# Changing a minibinder against a bacterial thioesterase domain-containing protein

The target was a bacterial thioesterase domain-containing protein.

Target sequence: MHVCTTRVRYAETDQGGVAYHANYLNWFEVGRTDMLRTLGHPYARIERDLDILLTVTEAHLSYRSPALYDELLRIETRITEMRKVRFRVAARIVRAEDEGLLCDGSVWLASVTRDGRPIPLPESLAGVLSAELQSEEGKTGTEAVVTG

Starting binder sequence: SRRRVEVEFRNTSGGQLVRAEMEQEVPEPFEVEVENLGPARARVVIRPPDDRRPIIFEPPPPNSPDGFLPLSADDSLTVTVTVDGERETYTIR

Predicted starting complex, target first:
Amino acid sequence: MHVCTTRVRYAETDQGGVAYHANYLNWFEVGRTDMLRTLGHPYARIERDLDILLTVTEAHLSYRSPALYDELLRIETRITEMRKVRFRVAARIVRAEDEGLLCDGSVWLASVTRDGRPIPLPESLAGVLSAELQSEEGKTGTEAVVTG
Amino acid sequence: SRRRVEVEFRNTSGGQLVRAEMEQEVPEPFEVEVENLGPARARVVIRPPDDRRPIIFEPPPPNSPDGFLPLSADDSLTVTVTVDGERETYTIR
Repeated sequence: MHVCTTRVRYAETDQGGVAYHANYLNWFEVGRTDMLRTLGHPYARIERDLDILLTVTEAHLSYRSPALYDELLRIETRITEMRKVRFRVAARIVRAEDEGLLCDGSVWLASVTRDGRPIPLPESLAGVLSAELQSEEGKTGTEAVVTG
Repeated sequence: SRRRVEVEFRNTSGGQLVRAEMEQEVPEPFEVEVENLGPARARVVIRPPDDRRPIIFEPPPPNSPDGFLPLSADDSLTVTVTVDGERETYTIR
């Protein structure tokens, strides 16, 4: 499981200080791009050096409680499934102060060429994603993604 | 009244989907509005009565790294709003 933090910014909130729902997918992105960076694959280098794009094909979110301006959020990210062309990333957005779960969900990302054609994940990337997935599965049945 | 709300955004190219769900207080009468924000962009607003805070969903923009892949100028967005199993579908061009 990968962990990083972000703080809710004023521009991310309405007049009442409540974060817009659109921000949670952006926070999911922060988490997974930071995870990929620590695995040796900064996203810009994935695009440049592996000559692919990672594109979101599915996203599922469950909103539990709103994030408020200036709260510190913990973004928990993990790989849950892998296929030849795509992989699934689960995320949890947690208020650091009280451990409150604000949002959880998952994103499927597909490996595509620059013109949008699906291709297998490059071996170097697939190798680190697979190792991360196996590390999560070895942790005594961490509940892998439950649909719904 | 606590209600299950689900909002789904799907593009016409057939490959991309965003689904969001929540359970929260949505007393009647409430209104559902789907705002057209331009090509392949929409916002769902669910307004409970009085001064209660609306529920607002908006998908990622089409050209973001984590958003929908812009496949053509003719792409449109299908928006489905479901409240306690009652669903309505909208097409945004």

Every structure and binding outcome here was computed, and none was checked by experiment.

## Q16L and F57L

The first variant combined Q16L and F57L, on binder strands 2 and 5, and predicted affinity fell far below that of the starting design, our template. Gln16 had hydrogen-bonded to the backbone of target Val56, while Phe57 had rested against target His21 and Tyr63. Leucine cannot supply that bond or an aromatic face, but the variant could not be placed reliably, so the cause stayed uncertain.

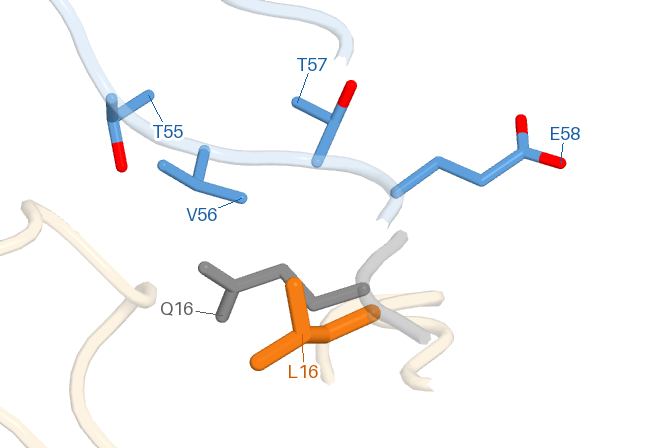
Q16L, with the old side chain gray, the new one orange, and target Thr55, Val56, Thr57 and Glu58 blue. Only one of the repeated predictions is pictured each time, with dashes for its possible hydrogen bonds; a bond that most other predictions lack is treated as absent in the text.

## A20L

A20L, on strand 2, left predicted affinity about the same. Leucine kept alanine's contact with target Tyr63 and also reached Leu61, but binder Phe57 lost touch with target His21. Perhaps gain and loss cancelled; the template kept alanine.

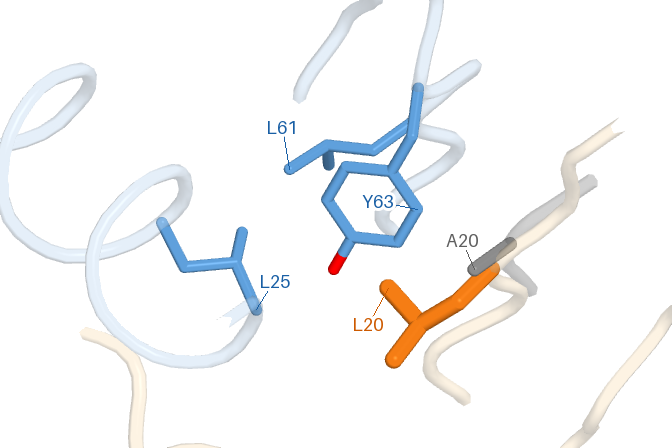
A20L beside target Leu25, Leu61 and Tyr63.

## R19E and F57D

Together, R19E and F57D were expected to reduce affinity sharply. Arg19 had paired its backbone with target Ala59 and Leu61 and leaned on His60. No dependable pose emerged. Putting a charge into Phe57's aromatic contact was plausibly costly, though neither change was tested alone.

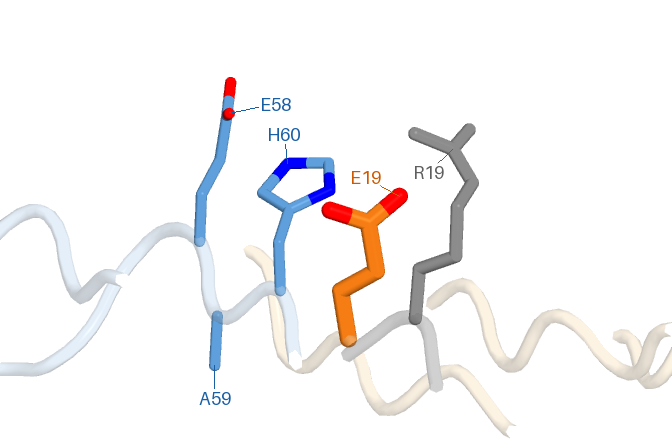
R19E laid onto the earlier pose, with target Glu58, Ala59 and His60.

## M22Y

Predicted affinity was lower with M22Y, on strand 2. Like methionine, tyrosine lay against target His21 and Tyr63. It added a hydrogen bond to His21, and binder Arg53 gained one to target Gly16. Those contacts did not explain the loss, although flexible methionine may have fitted more comfortably.

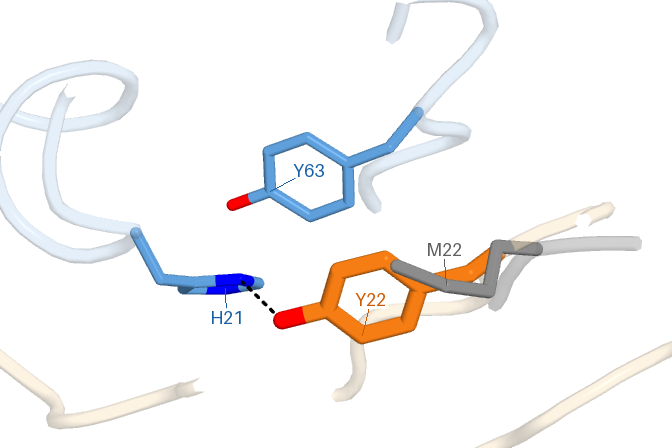
M22Y with target His21 and Tyr63.

## D66W and L69Y

The loop changes D66W and L69Y made little difference to predicted affinity and were dropped. Asp66 had formed a salt bridge with target Arg32 while sitting near the negative Glu29. Tryptophan traded both attraction and repulsion for packing against those residues and Val56. Position 69 lost its faint contact with target Thr55.

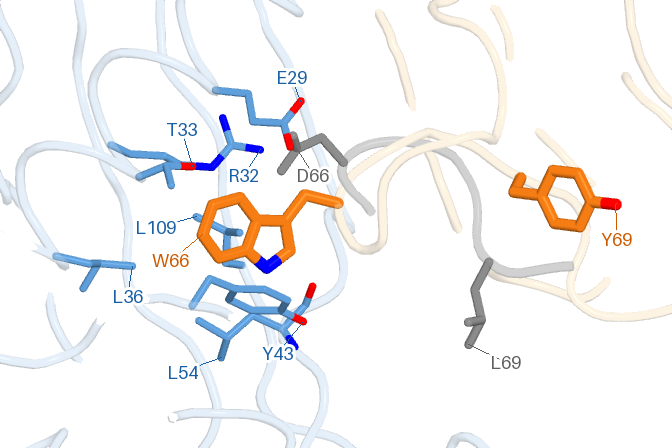
D66W and L69Y with target residues including Glu29, Arg32 and Tyr43.

## D66N

D66N was expected to enhance affinity, and this variant became the template. Asparagine gave up the salt bridge to target Arg32 but hydrogen-bonded to Glu29. Since the side chain barely changed in size, the likely benefit was replacing a repelling charge with a hydrogen-bond donor.

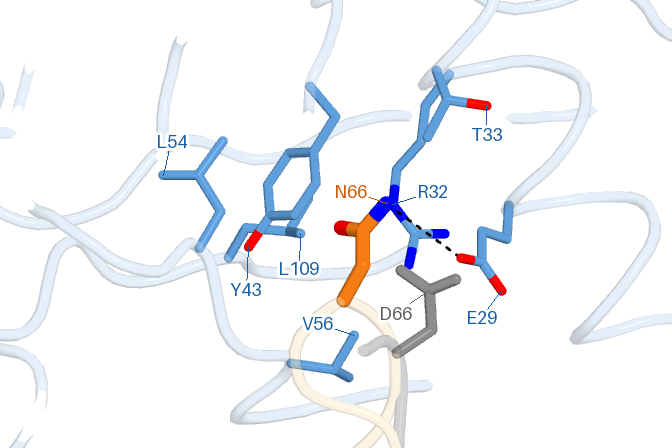
D66N amid target residues including Glu29, Arg32 and Val56.

## M22T, N66F and F68H

With M22T, N66F and F68H, predicted affinity was much lower. Thr22 lost target His21 and only grazed Tyr63. Phe66 lay against target Glu29 and Tyr43 without asparagine's hydrogen bond. Loop residue 68 exchanged packing against target Leu25 and Val56 for a backbone hydrogen bond to Thr55. The binder also shifted, further obscuring each change's share.

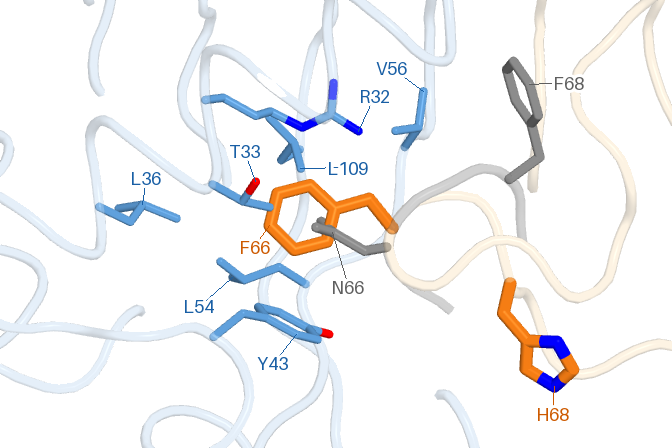
N66F and F68H with target residues including Arg32, Tyr43 and Val56.

## P61E, P65S and S76T

The loop changes P61E, P65S and S76T raised predicted affinity, and all were carried forward. Pro65 had merely brushed target Tyr43 and Leu54; serine took over the hydrogen bond to target Glu29 from binder Asn66. Neighbouring Ser64 gained a backbone hydrogen bond to target Tyr43. Positions 61 and 76 had no lasting contacts before or after, making P65S the likeliest contributor, though it was never isolated.

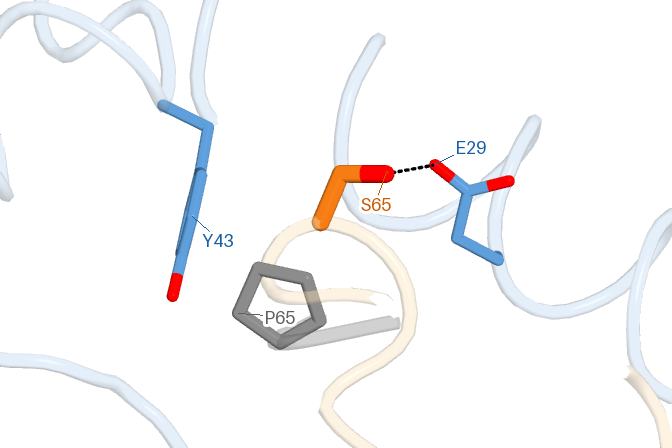
P65S with target Glu29 and Tyr43, the old binder laid onto the new pose.

## Q16I, S64Y and F68L

Against this new template, Q16I, S64Y and F68L lowered predicted affinity. Ile16 could not make glutamine's hydrogen bond to target Val56, and Tyr64 lost serine's bonds to target Tyr43 and Glu47. Leu68 still touched target Val56 but no longer reached Leu25. Any of these losses could have mattered.

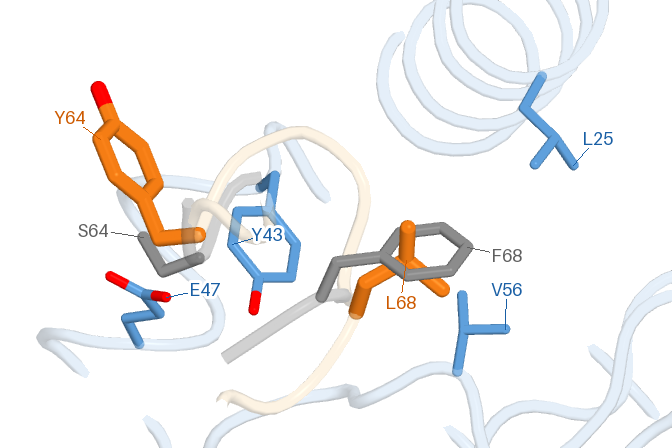
S64Y and F68L with target Leu25, Tyr43, Glu47 and Val56.

## I56K and F68V

Pairing I56K with F68V was expected to reduce affinity. On strand 5, Lys56 preserved the backbone hydrogen bond to target His21. The short Val68 lost the packing against target Leu25 and Val56, which seemed the likelier cause. Binder Ser64 also lost its bond to target Tyr43, although binder Asn66 regained its bond to Glu29.

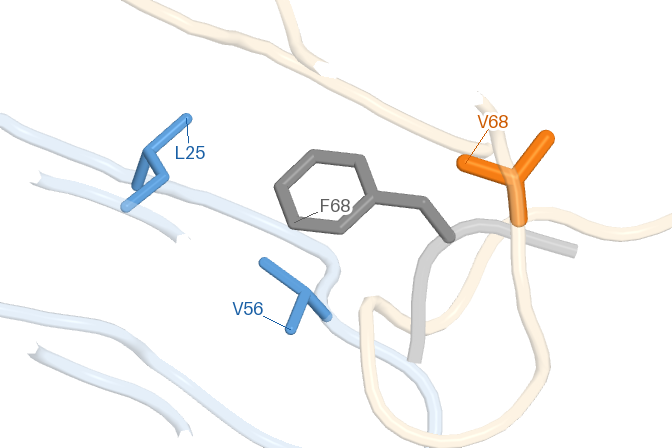
F68V with target Leu25 and Val56.

## M22I, R53Y and S65K

Predicted affinity dropped steeply with M22I, R53Y and S65K. Branched Ile22, like threonine earlier, lost target His21 and scarcely met Tyr63. In the loops, Tyr53 lay against target Gly16 and Val18 but forfeited arginine's salt bridge to Asp14. Lys65 swapped the hydrogen bond to target Glu29 for a salt bridge with Glu47. Even added backbone pairing between binder Glu23 and target Tyr63 apparently could not compensate.

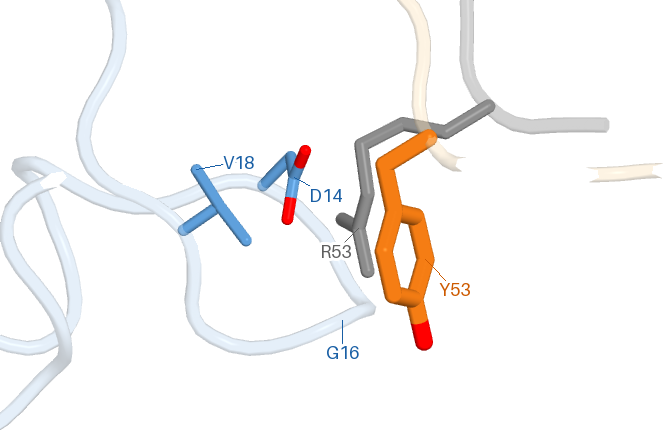
R53Y with target Asp14, Gly16 and Val18.

## I56V

I56V left predicted affinity essentially unchanged and was not kept. The hydrogen bond to target His21 survived, as it had with lysine, suggesting that this position worked mainly through its backbone.

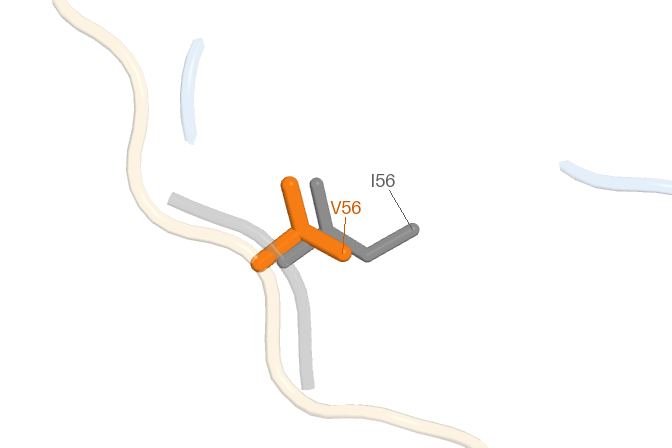
I56V, with no target residue near enough to draw.

## P60M and S64I

Lower predicted affinity followed P60M and S64I. Met60 lost proline's contact with target Leu25, and Ile64 only skimmed target Arg32 instead of bonding to Tyr43 and Glu47. Binder Ser65 and Asn66 both lost contacts with target Glu29, so the changes may have disturbed the whole loop.

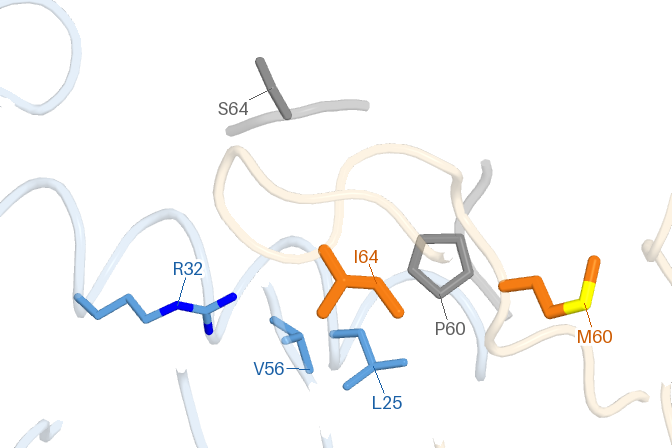
S64I and P60M with target Leu25, Arg32 and Val56, the old binder laid onto the new pose.

## G14T and L71P

G14T and L71P were expected to enhance affinity, and both entered the template. Neither loop position held a steady target contact before or after. However, binder Ser65 now packed against target Tyr43, and binder Leu69 against target Leu53. Removing glycine and adding proline both restrict a backbone, so the benefit may have been indirect.

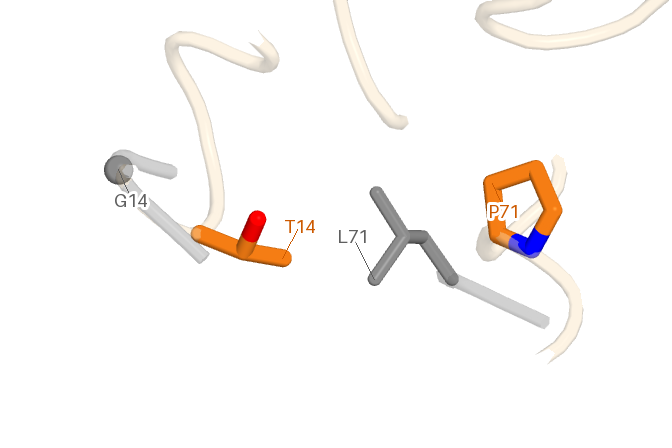
G14T and L71P, with no target residue close enough to show.

## E21Q and E58V

Predicted affinity held about level with E21Q and E58V, so the template stood. On strand 2, Gln21 retained the backbone pairing with target Leu61 and Tyr63 and the hydrogen bond to Ser62, which apparently needed no charge. Binder loop residue 58 still only brushed target Ala22.

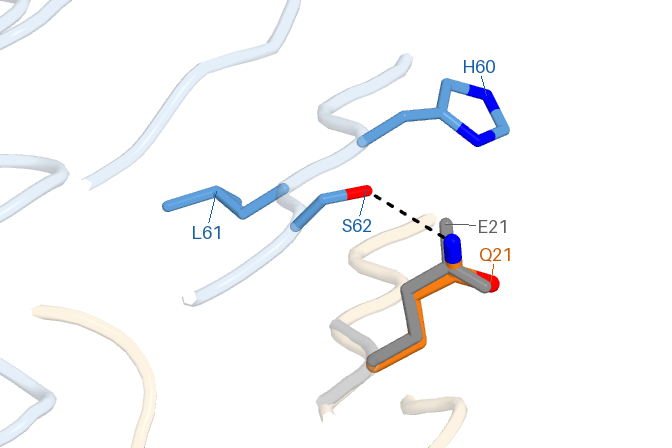
E21Q with target His60, Leu61 and Ser62.

## What the predictions favored

The best design carried G14T, P61E, P65S, D66N, L71P and S76T. Its interface was modelled with confidence, and its predicted affinity was far higher than at the start.

Final binder sequence: SRRRVEVEFRNTSTGQLVRAEMEQEVPEPFEVEVENLGPARARVVIRPPDDRRPIIFEPPEPNSSNGFLPPSADDTLTVTVTVDGERETYTIR

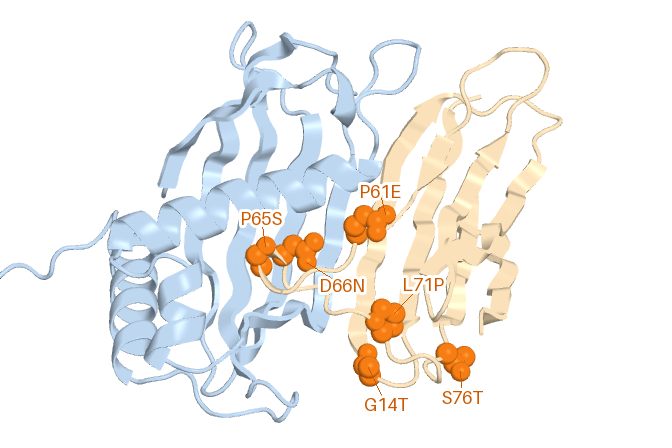
The final complex, with the target pale blue, the binder pale orange and side chains that differ from the start as orange spheres.

So what did this target want? The predictions favored a strand pairing with target residues 57 to 63 through the backbones of binder Leu17, Arg19 and Glu21. Around it, they favored polar Gln16, flexible Met22, aromatic Phe57, and positive Arg53 facing target Asp14. In the binder loop, they favored small, neutral hydrogen-bonding residues at 64 to 66, near target Glu29, Tyr43 and Glu47, with Pro60 and a large aromatic at 68 covering target Leu25.

They argued against an acid beside target Glu29 and, in the binder, against tyrosine or branched residues at 22, bulky residues at 64, and losing the rings at 57 or 68. Most of these preferences came from combined changes, so the firmest were asparagine over aspartate at 66 and methionine over tyrosine at 22.